User: A loop proline, right beside a cysteine, sits in the site I'm looking at on a ferredoxin from Methanoregula sp. My binder is a nanobody.

Target: MKVTIDRMQCVSCGSCWDTCPILFVQNAEDSFSEIVPEYQEKGDPATSIILPDTIDCARDAADLCPAAIITIVE

Starting nanobody: QVQLQESGGGLVQAGGSLRLSCAASGRIYSIYQMGWYRQAPGKEREFVATIRDTGITNYADSVKGRFTISRDNAKNTVYLQMNSLKPEDTAVYYCAAVLEEPVDSHRHKRKFSVYWGQGTQVTVSS

Here is the predicted structure of the unmutated complex.
């Protein structure tokens, strides 16, 4: 499972990092959602590596995102 | 459908003030959050300020102490009072609203939708 965020459409509501803090954090510079550094693909804040099965909360975060900017790639 | 209309932009000299307004209209069940974002030419959109349904506010560090976000729930309207304006504040300012949708018997999770305004230009001359 791989996760992407269209970060420029984020409204900083906090639902993703409240729902799935192991994967999502608020970027301190722009306040938009980003993938935590541990799981970023090549340092890209918008794109994860292939995630371990223990990070299943990503689906809930995608479902709850009001802007529908979080995409799950199986 | 829901529409957001920004107003109050314009040209102002550095040190001046402007007050932006954003009115939401249409089918509105509940407003969870309203906020302001801005985009200068050649730059990515950046966060400015938000206000939650609880009244909790949040500001970008670059505007803290100079900008104040407020709301009028009866009018579904959010305001941004911008004081001590700098040339760096020059941008198109966008309003966004996060609306909560009604929960039905087949869905126990909260559902939100987001709507954006078309933007209002703020220009601060040196």
């Amino acid at each position: 499972m791989k996760v992407t965020i269209d970060r420029m459409q984020c409204v900083s509501c906090g639902s993703c990092w409240d729902t799935c803090p192991i994967l999502f954090v608020q970027n301190a510079e722009d306040s938009f959602s980003e993938i935590v550094p541990e799981y970023q693909e090549k340092g890209d804040p918008a794109t994860s590596i292939i995630l371990p099965d223990t990070i299943d909360c990503a689906r809930d975060a995608a479902d709850l995102c009001p802007a529908a900017i979080i995409t799950i790639v199986e | 459908q829901v529409q957001l209309q920004e107003s109050g932009g314009g040209l102002v000299q550095a040190g001046g003030s402007l007050r932006l307004s954003c009115a939401a209209s249409g089918r509105i069940y509940s407003i969870y959050q309203m906020g302001w974002y801005r985009q200068a030419p050649g730059k990515e959109r950046e966060f400015v300020a938000t206000i939650r349904d609880t009244g909790i506010t949040n500001y970008a560090d670059s505007v803290k102490g100079r900008f104040t976000i407020s709301r009028d729930n009866a009018k579904n309207t959010v305001y941004l009072q911008m004081n001590s304006l700098k040339p760096e504040d020059t941008a198109v300012y966008y309003c966004a609203a996060v609306l909560e949708e009604p929960v039905d018997s087949h869905r126990h999770k909260r559902k939100f939708s987001v709507y954006w305004g078309q933007g209002t230009q703020v220009t601060v001359s040196s």

Expert: The starting design has no reliably predicted binding position. Every structure and change in binding here is computed rather than measured. Each trial is compared with the baseline, the best design so far, and numbering is sequential along each chain, not by an antibody scheme.

User: Does S113Y, in the binder's CDR3, do anything to binding at all?

Expert: Ser113 has no contacts to go by, but yes, the replacement greatly strengthens predicted binding and enters the baseline. Tyr113 only grazes target Pro66, too little to explain the gain. A larger, more hydrophobic side chain may help shape the loop.

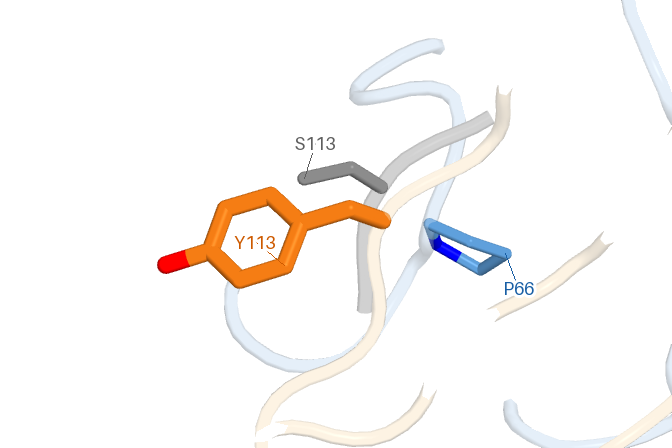
S113Y near target Pro66, with the old side chain gray, the new one orange and target residues blue. Here and below, any dashes link polar atoms that lie close in one sampled model; a bond that most other predictions lack is treated as absent in the text.

User: Binder Lys111 hydrogen-bonds to the backbone of target Asp63. With K111R, would the complex be more or less stable?

Expert: Much less stable in the model, so lysine stays. Arg111 holds no lasting contact, and binder Phe112 loses its packing against target Leu64. The charge is unchanged, which suggests that arginine's longer reach and broader tip fit poorly.

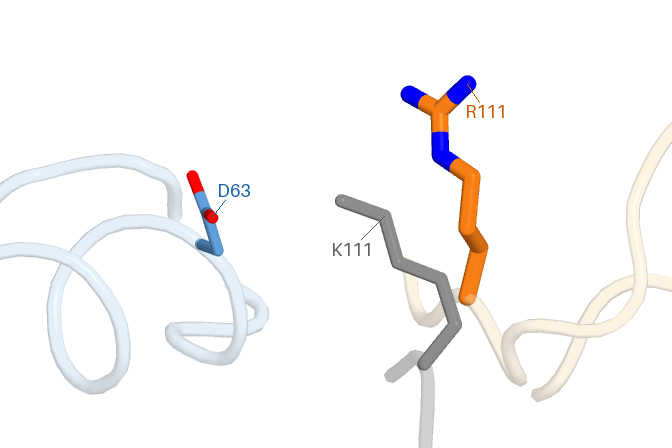
K111R beside target Asp63.

User: Tyr32 in CDR1 brushes target Cys13. How would you characterise the impact of Y32W on the bound state?

Expert: The modelled bound state is strongly destabilised, so tyrosine stays. Trp32 rests against Cys13, binder Arg52 hydrogen-bonds to that cysteine's backbone, and binder Tyr37 and Trp116 meet target Phe32 and Gln9, respectively. But binder Phe112 leaves target Leu64. The bigger ring may tilt the nanobody at CDR3's expense.

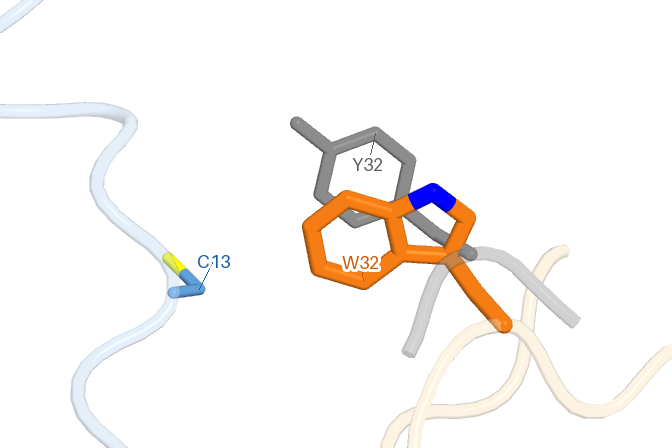
Y32W beside target Cys13.

User: Arg110 in CDR3 grazes target Leu64. Would ordering R110V give me a better binder?

Expert: No, a far worse one by prediction, so it is dropped. The nanobody no longer docks convincingly. Losing so slight a contact doesn't explain that; the effect may run through the loop's shape.

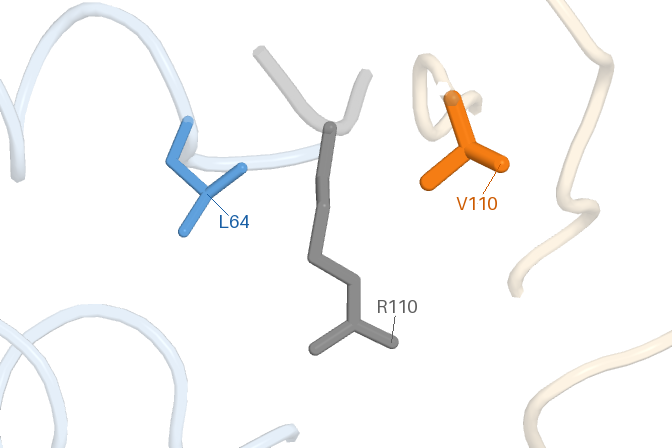
R110V laid onto the baseline's pose, near target Leu64.

User: Binder Tyr113 lightly touches target Pro66. Tell me if Y113I compromises binding.

Expert: No, predicted binding is intact but about equal, so tyrosine stays. Ile113 also grazes Pro66, and binder Lys109 gains a salt bridge to target Asp60. Hydrophobic bulk seems sufficient here, without a ring or hydroxyl.

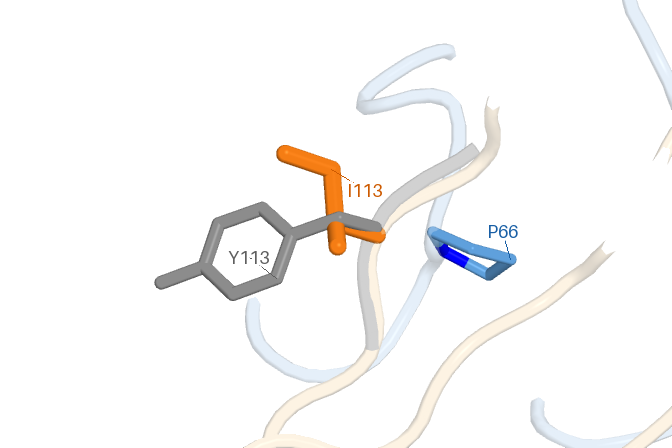
Y113I beside target Pro66.

User: Val98 in CDR3 rests against target Pro66. What would you expect if V98I were tested?

Expert: Expect much weaker binding, so valine stays. No dependable binding position emerges. The space against the rigid proline ring may be too tight for one more carbon.

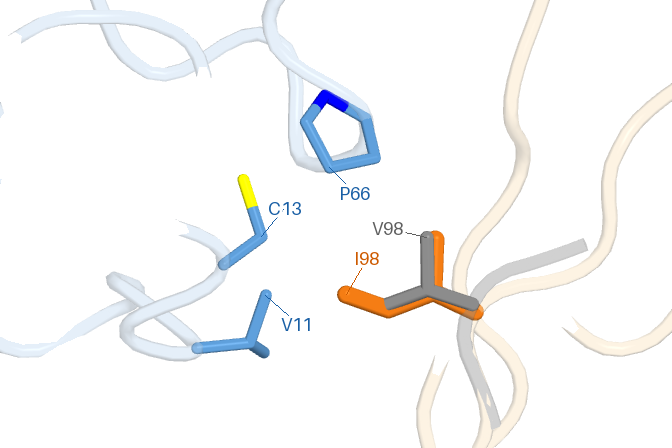
V98I with target Val11, Cys13 and Pro66.

User: Back at binder Arg110, which skims target Leu64, does R110S do anything to binding?

Expert: Yes, it sharply weakens predicted binding and is dropped. Ser110 makes no consistent contact, binder Lys109 loses a salt bridge to target Asp63, and binder Phe112 comes off Leu64. In this baseline, arginine seems to help position its neighbours.

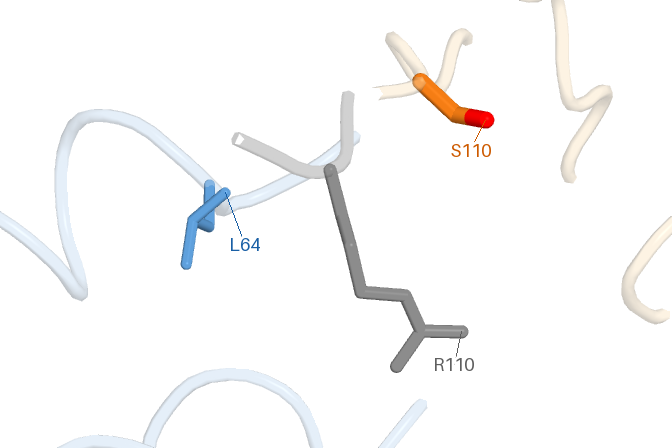
R110S near target Leu64.

User: Phe112 in CDR3 lies against target Ser15, Leu64 and Pro66. With F112A, would the complex be more or less stable?

Expert: More stable, as computed, and F112A joins the baseline. Ala112 only brushes target Leu64, Cys65 and Pro66. Binder Lys109 loses its salt bridge to target Asp63, while Arg52 in CDR2 gains a hydrogen bond to the backbone of target Cys13. Removing the ring may let the rest of the nanobody seat better.

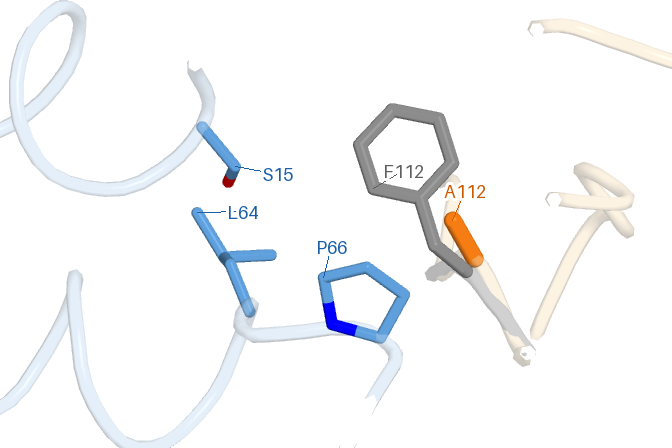
F112A with target Ser15, Leu64 and Pro66.

User: Binder Tyr32 still grazes target Cys13. How does Y32F affect the bound state?

Expert: The modelled bound state is essentially unaltered, and the baseline stands. The phenylalanine keeps the same light touch. The hydroxyl appears dispensable, and tryptophan's problem is probably size.

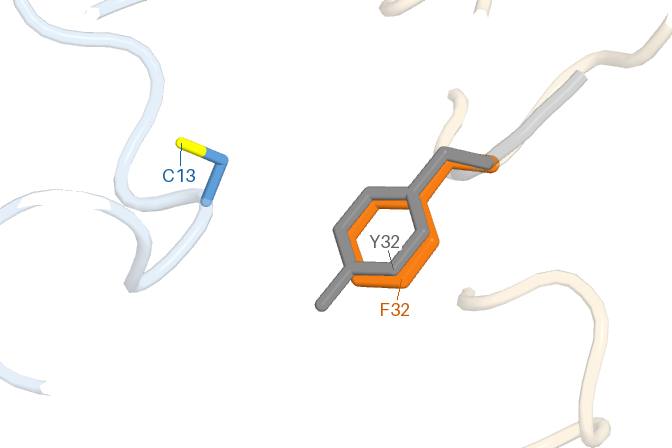
Y32F beside target Cys13.

User: Binder Arg110 still just reaches target Leu64. Would ordering R110W give me a better binder?

Expert: No, the prediction is an equivalent binder, so arginine stays. Trp110 has no lasting contact with the target. Either its bulk substitutes for arginine's, or this position matters less with alanine at 112.

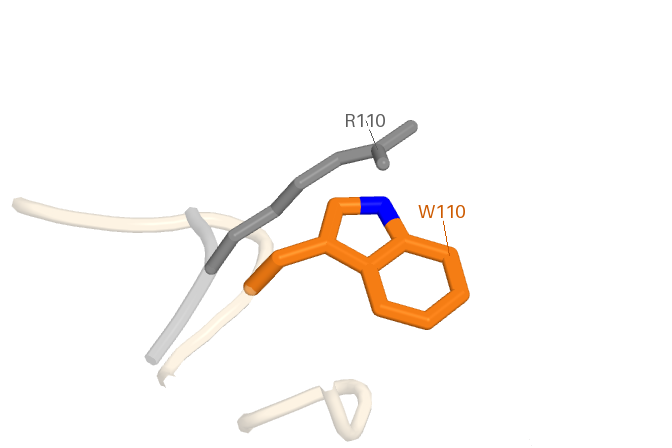
R110W, with no target residue close enough to draw.

User: Gln33 in CDR1 hydrogen-bonds to the backbone of target Val11 and leans on target Cys13. Tell me if Q33I compromises binding.

Expert: Yes, predicted binding is badly compromised, so glutamine stays. The variant finds no clear placement. Isoleucine's side chain cannot hydrogen-bond, which probably leaves a polar backbone group of the target without a partner.

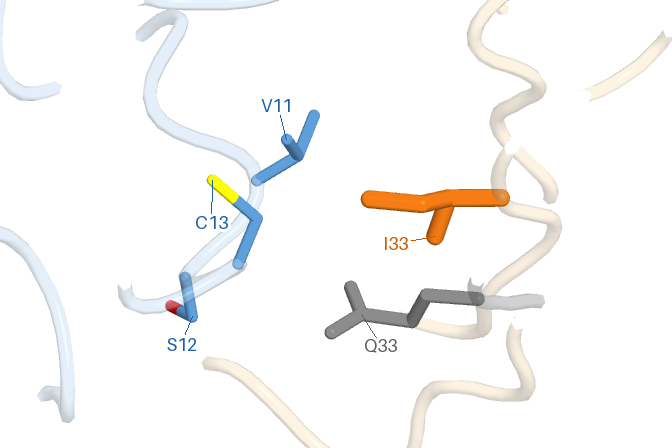
Q33I with target Val11, Ser12 and Cys13.

User: Binder Val98 sits against target Pro66. What would you expect from V98L?

Expert: Expect far weaker binding, so valine remains. Leu98 contacts target Val11, Cys13 and Pro66, while binder Lys111 gains packing against target Leu64 and a hydrogen bond to the backbone of target Cys65. Those gains don't explain the outcome. As with isoleucine, extra volume may disturb a close fit.

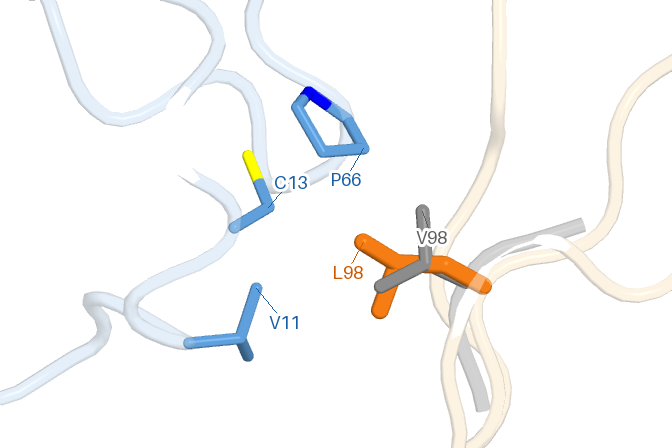
V98L with target Val11, Cys13 and Pro66.

User: Lys109 in CDR3 now has no consistent target contact. Does K109R do anything to binding?

Expert: Not really, it's predicted to be neutral, and lysine stays. Arg109 forms a salt bridge with target Asp60 and lies against target Leu64. The cost of shedding water and fixing a flexible side chain may cancel the benefit.

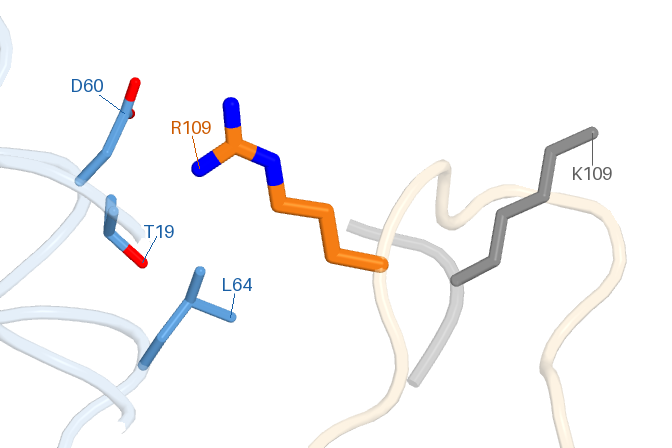
K109R with target Thr19, Asp60 and Leu64.

User: Val114 in CDR3 nestles among target Val11, Pro66 and Ala67, and its backbone hydrogen-bonds to Pro66's. With V114D, would the complex be more or less stable?

Expert: Far less stable in the model, so valine stays. No reliable docking remains. Burying a carboxylate among these nonpolar side chains is probably too costly.

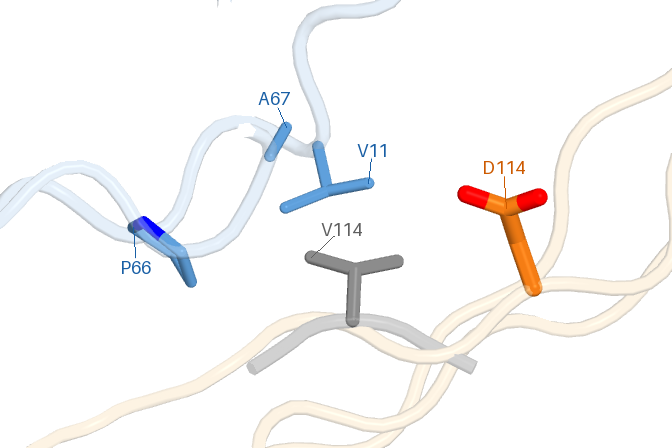
V114D laid onto the baseline's pose, with target Val11, Pro66 and Ala67.

User: Arg107 in CDR3 forms a salt bridge with target Asp60. How would you characterise the impact of R107S?

Expert: The computed bound state is destabilised, so arginine stays. Ser107 keeps no steady hold on the target. Serine is short and uncharged, and the missing charge pair is the likely cause.

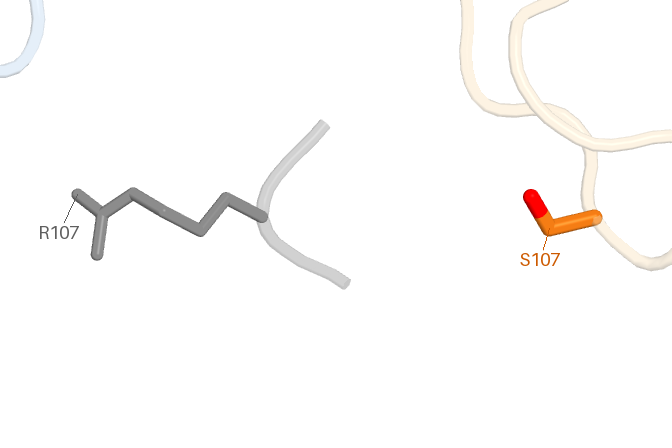
R107S, with the old binder laid onto the new pose and no target residue close enough to draw.

User: Asn58 in CDR2 makes no lasting target contact. Would ordering N58Q give me a better binder?

Expert: Yes, a better binder by prediction, and N58Q joins the baseline. Gln58 hydrogen-bonds to target Gln26, on a strand. The extra methylene probably brings the same amide group within reach.

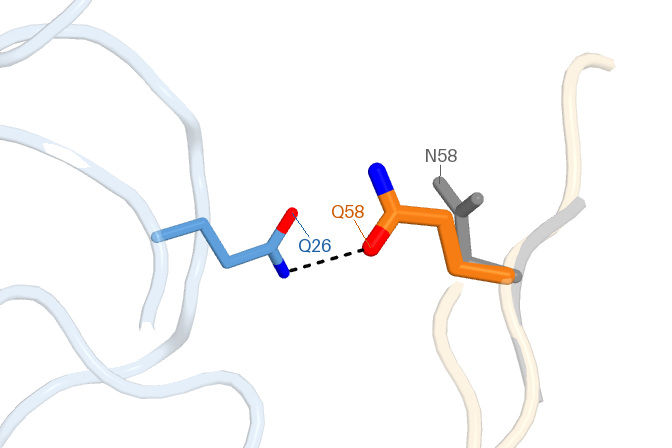
N58Q beside target Gln26.

User: On this baseline, binder Tyr32 again skims target Cys13. Does Y32F compromise binding here?

Expert: No, predicted binding is about the same, and tyrosine stays. The phenylalanine brushes Cys13 too, again suggesting that the hydroxyl adds little.

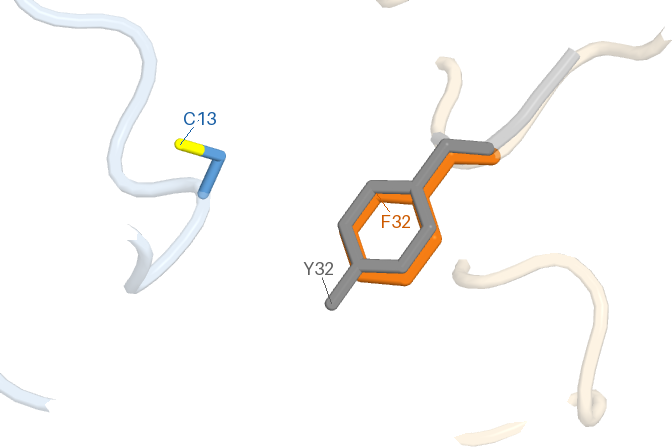
Y32F next to target Cys13.

User: Binder Arg110 still grazes target Leu64. What would you expect from R110S on this baseline?

Expert: Expect roughly unchanged binding, so arginine stays. Ser110 also grazes Leu64. The same replacement is very costly before F112A+N58Q, so the interface now seems less dependent on arginine, though no trial isolates which change is responsible.

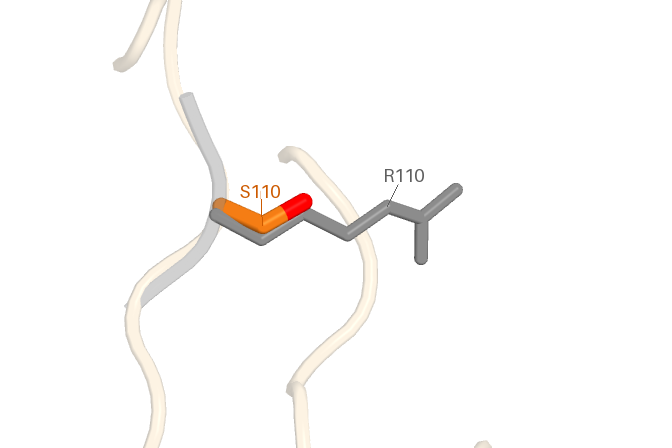
R110S, with no target residue close enough to draw.

User: Which design is best overall?

Expert: The one carrying S113Y+F112A+N58Q. It is predicted to bind far better than the start, with a confidently modelled interface.

Best design: QVQLQESGGGLVQAGGSLRLSCAASGRIYSIYQMGWYRQAPGKEREFVATIRDTGITQYADSVKGRFTISRDNAKNTVYLQMNSLKPEDTAVYYCAAVLEEPVDSHRHKRKAYVYWGQGTQVTVSS

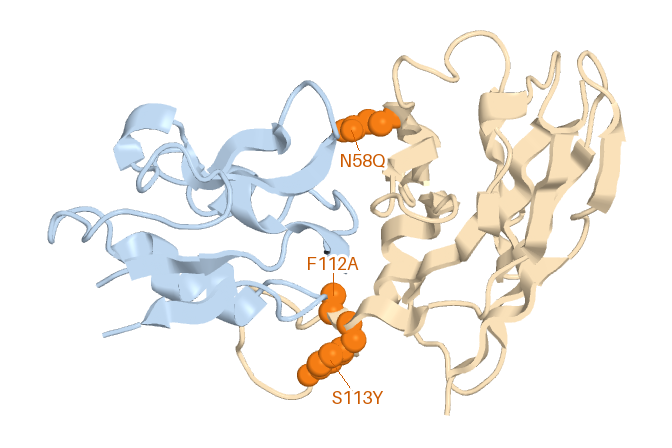
The whole final complex, with the target pale blue, the binder pale orange and the side chains changed by S113Y+F112A+N58Q as orange spheres.

User: What does this target want from a binder?

Expert: The predictions favor compact nonpolar side chains around target Pro66: binder Val98, Ala112 and Val114, with a larger hydrophobic residue at 113. Framework residues extend the surface, with Tyr37 and Trp116 against target Val11, Phe47 against target Ser12, Ser31 and Phe32, and Glu44 against target Met8, though no trial varies them.

They also favor polar side chains of suitable reach. Binder Gln33, Arg52 and Lys111 hydrogen-bond to the target backbone at Val11, Cys13 and Asp63, respectively, and binder Gln58 reaches target Gln26. Binder Arg107 is worth keeping, although its salt bridge is not among the final model's contacts.

Binder position 32 accepts tyrosine or phenylalanine, 109 accepts lysine or arginine, and 110 is tolerant only in the later baselines. The predictions argue against extra bulk at 32, 98 or 111, a return to phenylalanine at 112, losing the amide at 33, and a negative charge at 114.